# Tuning a minibinder against an Fe2OG dioxygenase domain-containing protein

The target is an Fe2OG dioxygenase domain-containing protein from Pseudomonadota.

Target sequence: MADPRPPQEDGIIDLWPTKIVRRRIVDCESANKDLVKLVRELERDNKKLTTDYLAPDLFNMDHPAVNWLRDSVNGTVIEYLRQLGIDYAVNWTITGWPNVNRFGDYHDTHNHPWSYLSGTYYVKMPASRETLQSRSDVRPGCITFYDPRPGVNMQAIKNDPYVDPEYTVLPEPGLMLLWPAFVNHFVHPNLSKETRISISFNIVLKWSDEYLPDQS

Starting binder sequence: SSNRERGYEQQRHEGMIYMNTLLEEMEEQGADPEKIRRLKELIKEFAENPQLSSGELVRRLRDILLN

Modelled complex:
């Protein structure tokens, strides 16, 4: 991988890139069926499962489908770090929870300031997206990520990558998304009669003095 | 409760977990005793003060780690 630090020469310099990983996990069908079963069992025992942030951490379970998912998340994090050019040891834990979204369920715009990365794995999606609105700005079943930069510039031109404030994804089963935890995102309502099931997670770094700047 | 109110409580919970995990790891690694002491004080203040925001807590934590 190229050195990720900005060059100190004349030219055009890219600063503050926001990297989002979008990866379809292969051979996921059996694991997804097992995850649906597990999530339904958990919800039977806890009717507020999706919003109960005090529920036991999903990734603490010793369950074949959870173990499979943990490995898939770890692989995605490793790829993210390789793209950054990080060449020293980084250790983390995964915390996570299932989401069961029925008609009208959404997750308001938020981020995760105590984590390094956040992500979502999509287990089950409605077969078709409902498009029942007269509004062009409603994106049922999608997730939208917002430009994290604080400024806004009303002077813009078409196709300038720095002027589009949103990136929207319509997920499919087996899709893994991973993004810097500071990125605000909105999970649009499910407007179908079918349930959307996903597993959200955070990547929390374990402490290391190697993360600190050199004291020279 | 609303999505906004729930989000605040979840962020506060995540912050408590992170700081306690950080404390354990720093103690295991033999980090600067003064930083450990300051972190313990911050964790106590956070636990006792439900109005302390995540943003303020992150700023104070960063100060402990860097100074």
């Amino acid at each position: 991988m190229a050195d990720p630090r900005p060059p100190q020469e004349d030219g055009i310099i890219d600063l503050w890139p926001t990297k989002i990983v979008r990866r379809r996990i292969v051979d996921c069908e059996s694991a997804n069926k097992d995850l649906v079963k597990l999530v339904r069992e958990l919800e039977r025992d806890n009717k507020k499962l999706t919003t109960d942030y005090l529920a036991p951490d999903l990734f603490n379970m010793d369950h074949p489908a959870v173990n499979w998912l943990r490995d898939s998340v770890n692989g995605t994090v490793i790829e993210y770090l390789r793209q950054l050019g990080i060449d020293y040891a980084v250790n983390w834990t995964i915390t996570g929870w299932p989401n069961v979204n029925r008609f009208g369920d959404y997750h308001d715009t938020h981020n995760h300031p105590w984590s390094y990365l956040s992500g979502t794995y999509y287990v089950k999606m409605p077969a078709s997206r409902e498009t029942l609105q007269s509004r062009s700005d409603v994106r049922p079943g999608c997730i939208t990520f917002y430009d994290p930069r604080p400024g806004v510039n009303m002077q813009a031109i078409k196709n300038d990558p720095y002027v589009d404030p949103e990136y929207t994804v319509l997920p499919e089963p087996g899709l893994m998304l991973l993004w810097p935890a500071f990125v605000n995102h909105f999970v649009h309502p499910n407007l179908s009669k079918e349930t959307r099931i996903s597993i959200s997670f955070n990547i929390v770094l374990k402490w290391s003095d190697e993360y600190l700047p050199d004291q020279s | 409760s609303s999505n906004r109110e729930r989000g605040y409580e979840q962020q506060r919970h995540e912050g408590m977990i992170y700081m306690n995990t950080l404390l354990e790891e720093m103690e295991e690694q033999g980090a600067d005793p003064e930083k450990i002491r300051r972190l313990k004080e911050l964790i106590k203040e956070f636990a006792e003060n439900p109005q302390l925001s995540s943003g303020e807590l992150v700023r104070r934590l960063r100060d402990i780690l860097l100074n």

None of these binders has been made or tested; all structures and binding effects are computed.

## Trial 1: R6W

Does the binder attach better after R6W?

Prediction: No, about as before. The starting design remains the running best.

In the binder's first helix, tryptophan rests against target T51 just as arginine does, so the large ring finds no new partner. Elsewhere, binder E14 loses its hydrogen bond to target N202.

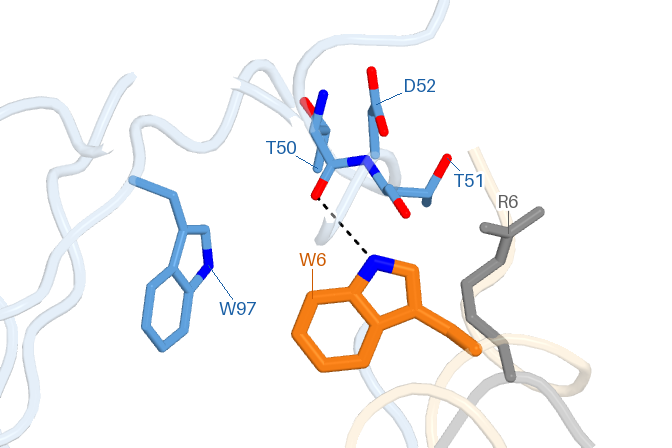
R6W, with the old side chain gray, the new one orange, and target T50, T51, D52 and W97 blue. Here and below, any dashes link polar atoms that lie close in one sampled model; some don't hold up in repeat predictions, and the text doesn't count them.

## Trial 2: S54F

Does S54F make this a weaker binder?

Prediction: Not weaker, just about equivalent. The edit is not kept.

Binder S54, in the third helix, touches target W114 and hydrogen-bonds to it. Phenylalanine lacks the hydroxyl for that bond, but its placement is uncertain, so the contacts cannot explain the tolerance.

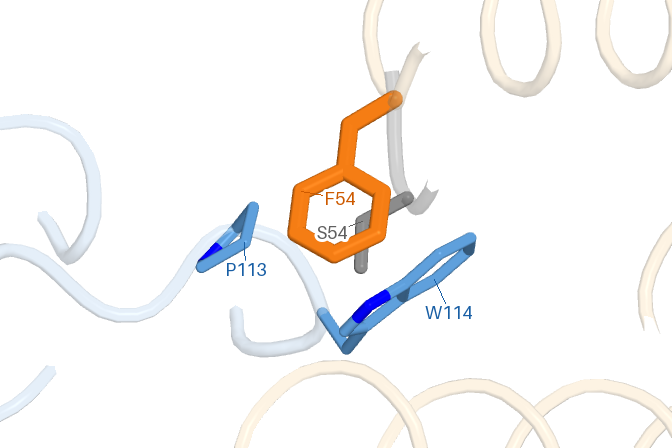
S54F beside target P113 and W114.

## Trial 3: G15Y+L22S

Is G15Y+L22S likely to gain or lose affinity?

Prediction: Likely to lose it. Both edits are dropped.

In the first helix, binder G15 grazes target W114 and binder L22 lies against target W207. Neither replacement is placed reliably. Tyrosine may crowd a tight spot, or serine may give up useful hydrophobic packing; the pair cannot tell us which.

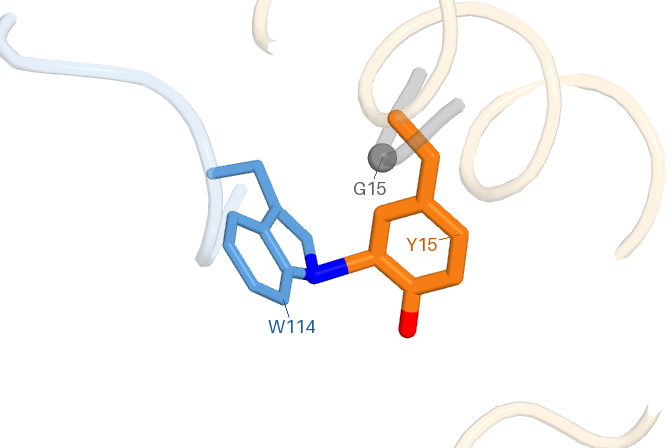
G15Y beside target W114.

## Trial 4: E14M

Should E14M be avoided?

Prediction: Not necessarily; it is neutral. The running best stands.

Methionine cannot reproduce the hydrogen bond from the first helix's E14 to target N202, and its own position is unresolved. The even result suggests that bond is dispensable.

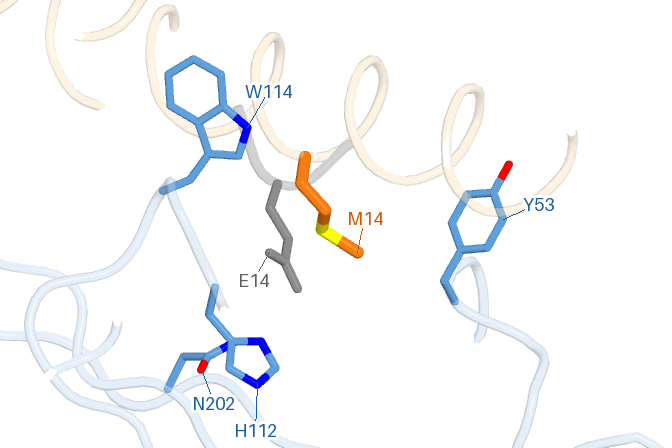
E14M among target Y53, H112, W114 and N202.

## Trial 5: E14D

How does E14D affect recognition of the target?

Prediction: Recognition looks essentially the same, and the edit is set aside.

Aspartate keeps the charge on a shorter chain, and it leans on target W114 instead of bonding to target N202. Binder R6, E9 and V58 lose touch with target T51, Y53 and W114 respectively, at no apparent net cost.

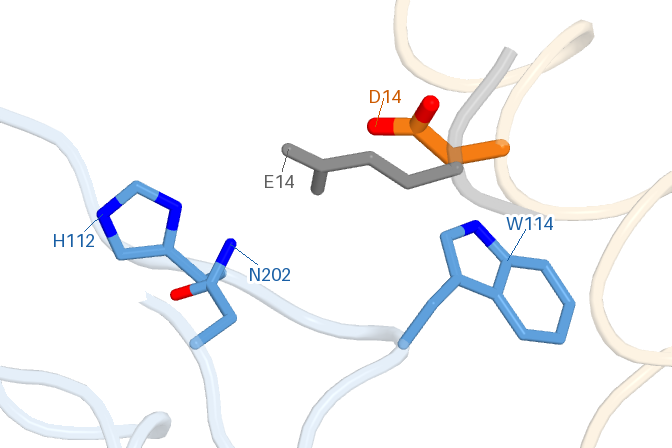
E14D near target H112, W114 and N202.

## Trial 6: N3S+V58A

Is N3S+V58A likely to hurt the interaction?

Prediction: No, it probably stays the same. Neither edit is carried forward.

Early in the first helix, binder N3 brushes target Y106 and D108, while serine brushes only D108. In the third helix, alanine gives up valine's contact with target W114. Binder Q29 gains packing against target W207 and binder E14 loses its bond to target N202, so small effects may cancel.

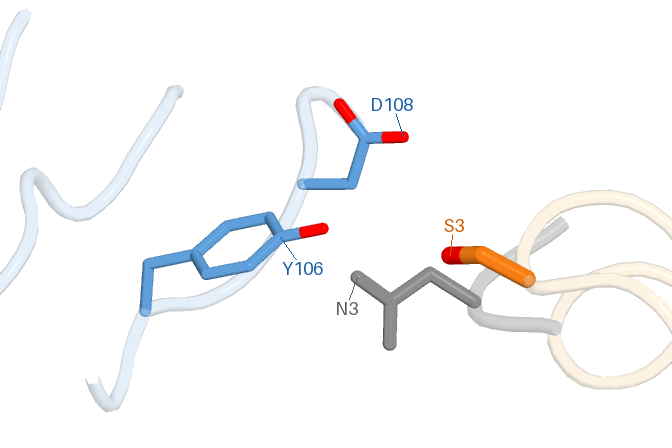
N3S near target Y106 and D108.

## Trial 7: G15Y+E25Y

With G15Y+E25Y, does the binder hold the target better?

Prediction: No, it holds less well. The running best is unchanged.

Binder E25, in the first helix, lies along target K206 and hydrogen-bonds to the backbone of target W207. Neither tyrosine has a dependable modelled position. A second loss involving G15Y suggests little room beside target W114, though E25Y could also be responsible.

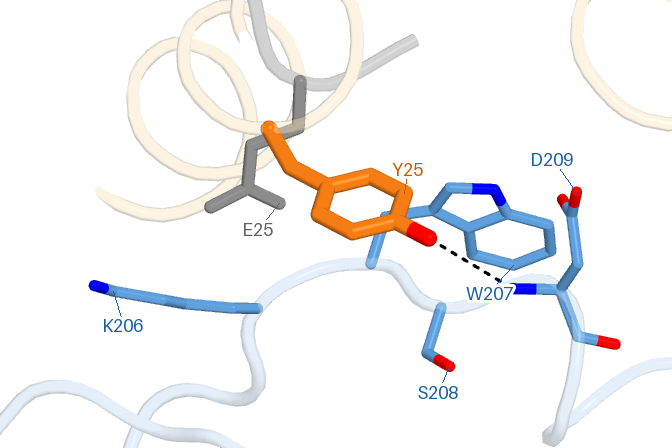
E25Y beside target K206, W207, S208 and D209.

## Trial 8: E25N

Does E25N weaken binding?

Prediction: No, binding is comparable. The edit is not adopted.

Asparagine preserves the contact with target K206 and the backbone bond to target W207, and adds packing on W207. A negative charge therefore seems unnecessary here. Binder H13 gains a hydrogen bond to the backbone of target Y53, and binder E14 bonds to and touches target H112, without evident benefit.

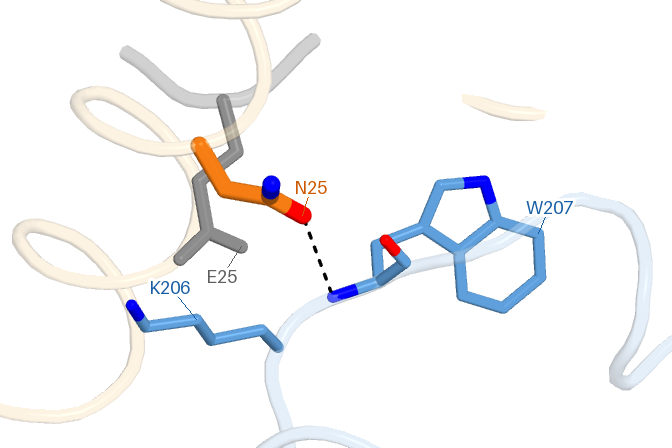
E25N beside target K206 and W207.

## Trial 9: E25T

Would affinity rise or fall with E25T?

Prediction: Likely neither. The running best keeps E25.

Threonine rests on target W207 but gives up glutamate's backbone bond and its contact with target K206. Binder H13 and E14 gain the same contacts as with E25N, perhaps compensating, while binder V58 leaves target W114.

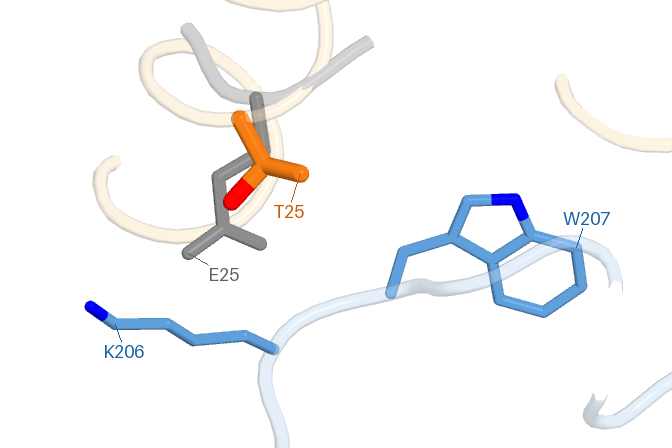
E25T beside target K206 and W207.

## Trial 10: E14T+Y18F

Is E14T+Y18F a combination to avoid?

Prediction: Yes, binding drops. Both edits are discarded.

Binder Y18, midway along the first helix, sits against target W114 and V204. The edits remove its hydroxyl and the glutamate that bonds to target N202, and neither new side chain can be located with confidence. Tolerance of other E14 edits casts suspicion on Y18F, but threonine, which helices disfavor, could contribute.

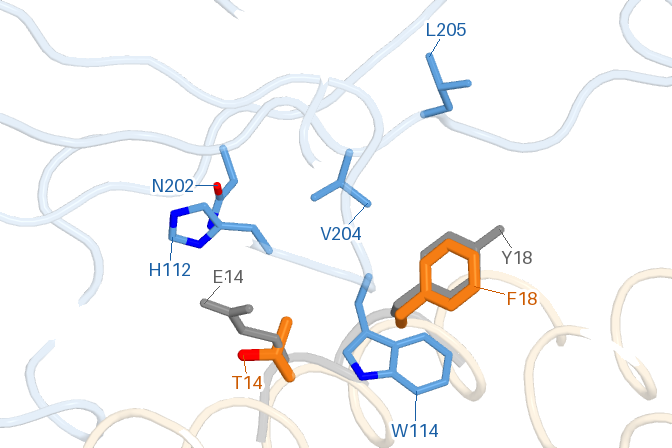
Y18F and E14T among target H112, W114, N202, V204 and L205.

## Trial 11: E14V

What does E14V do to recognition?

Prediction: Essentially nothing. The starting design is still the running best.

Valine trades the bond to target N202 for packing against target W114, and the binder shifts. The contacts of binder R6, E9 and V58 lapse as with E14D, while binder Q29 settles against target W207. Even a branched, nonpolar side chain appears acceptable here.

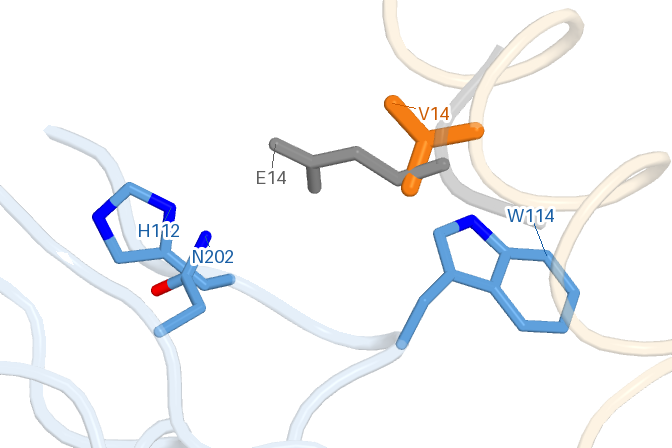
E14V near target H112, W114 and N202.

## Trial 12: N3H+G55H

Will N3H+G55H harm the interaction?

Prediction: No, it should help greatly. This variant becomes the running best.

Binder G55, in the third helix, has no lasting target contact, whereas histidine hydrogen-bonds to target N111 and lies against target P113. Binder F46 now meets target W114 and binder V58 meets target P113, although binder E14 releases target N202.

Binder H3 only skims target T51 and Y106. The contacts thus suggest that H55 matters more, its ring offering both a polar nitrogen and a flat face for proline, but neither edit is tried alone.

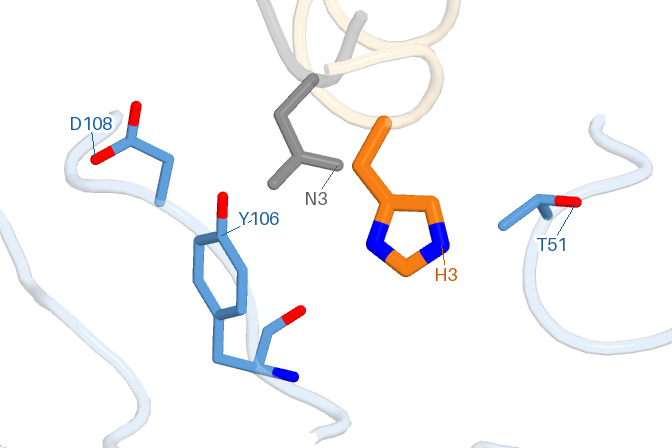
N3H near target T51, Y106 and D108.

## Trial 13: L57A

Does adding L57A make the binder attach better?

Prediction: Yes, it attaches better. L57A joins N3H+G55H in the running best.

Both leucine and alanine touch target W114 from the third helix, so the contacts do not explain the gain. The smaller side chain may let the tryptophan sit more comfortably while still supporting the helix.

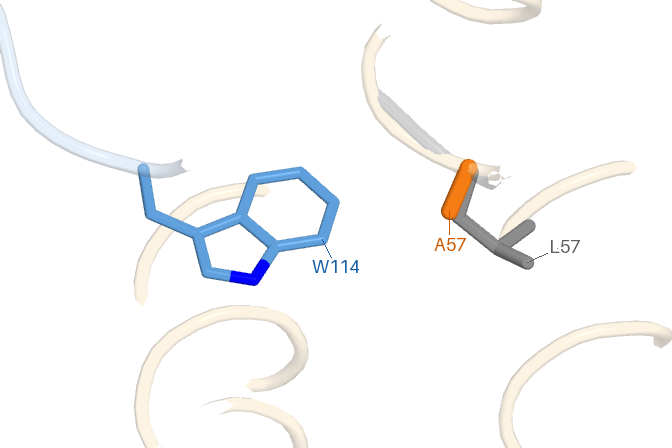
L57A beside target W114.

## Trial 14: R6F

Is the binder weaker with R6F?

Prediction: No, about equal. The edit is left out.

In the running best, binder R6 only grazes target Y53, and phenylalanine finds no stable partner. As with R6W, an aromatic ring seems to offer nothing here.

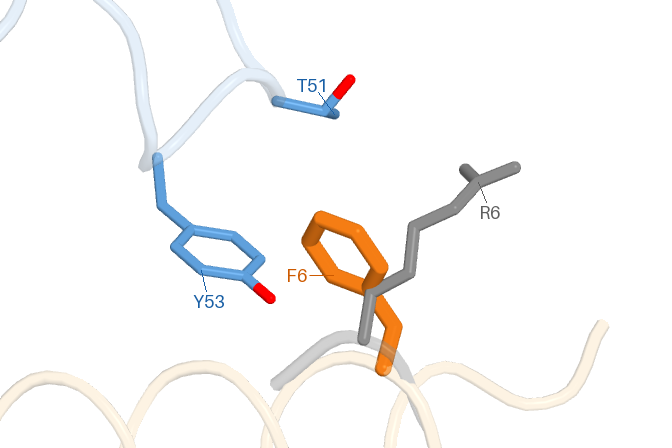
R6F near target T51 and Y53.

## Trial 15: G7R

Does G7R gain or lose affinity?

Prediction: It likely gains, and G7R enters the running best.

Glycine at this first-helix position makes no persistent target contact. Arginine reaches target H110, lying against it and forming a hydrogen bond, while binder H3 comes to rest on target D108. A long side chain with a polar tip plausibly bridges an unused gap.

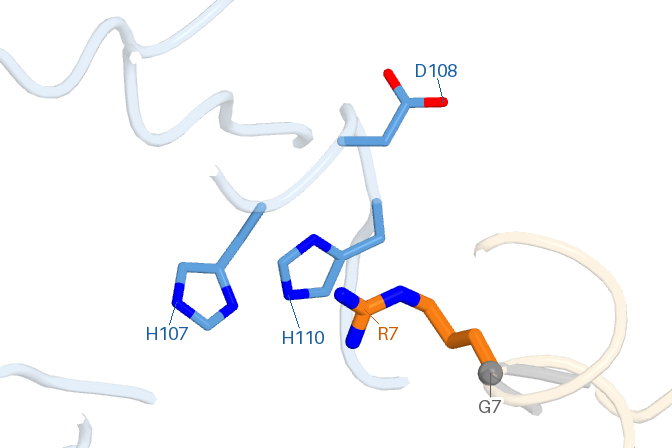
G7R near target H107, D108 and H110.

## Trial 16: Q10F+E25Y

Should Q10F+E25Y be avoided?

Prediction: Yes, binding falls. Neither edit is kept.

In the first helix, phenylalanine touches target Y53 as glutamine does. Tyrosine stays against target W207 but loses the backbone bond and the contact with target K206.

Binder H3 and R7 gain contacts with target Y53, and binder E14 with target W114, while binder H3, H13 and M26 part from target D108, Y53 and W207 respectively. The rings may disturb the overall fit. The missing bond alone is an unlikely cause, since E25T loses it too.

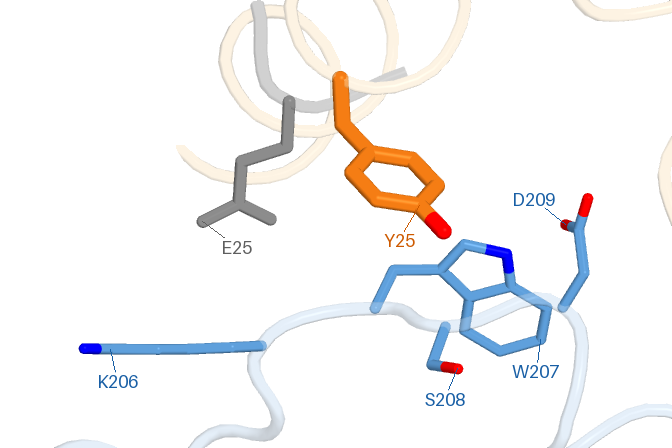
E25Y beside target K206, W207, S208 and D209.

## What this target wants

The best design is N3H+G7R+G55H+L57A. It is predicted to bind far better than the start, with a confidently modelled interface.

Final binder sequence: SSHRERRYEQQRHEGMIYMNTLLEEMEEQGADPEKIRRLKELIKEFAENPQLSSHEAVRRLRDILLN

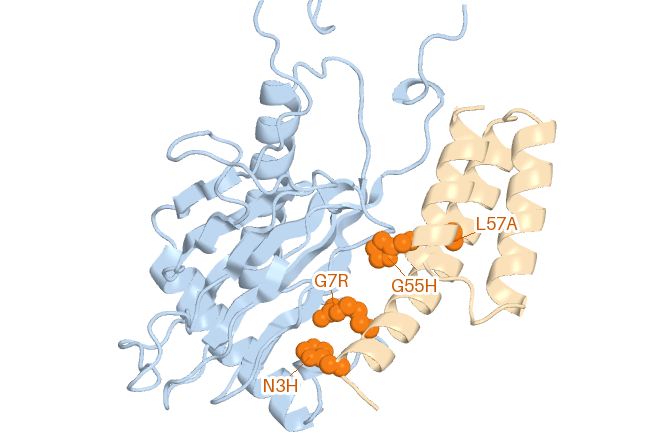
The final complex, with the target pale blue, the binder pale orange, and side chains that differ from the start as orange spheres.

The predictions favor a binder that surrounds the target loop carrying H110, N111, P113 and W114. Binder Q11, Y18, M19, F46, S54 and V58 all contact that tryptophan. Around them, the preferred choices are a small alanine at binder position 57, a long hydrogen-bond donor at 7, and a polar ring at 55, the last assessed only alongside H3.

On either side, binder Q10 and H13 cover target Y53, and binder H3 and R4 meet target D108, R4 through a salt bridge. The binder's hydrophobic L22 and M26 lie against target W207, whose backbone bonds to the binder's polar E25 and Q29.

Binder positions 6 and 14 tolerate the single edits tried without a predicted gain, and position 25 accepts smaller polar residues. The predictions disfavor G15Y+L22S, G15Y+E25Y, E14T+Y18F and Q10F+E25Y. Although these pairs isolate no culprit, they argue for keeping binder G15 small, retaining Y18 and L22, and avoiding aromatic bulk at positions 10 and 25.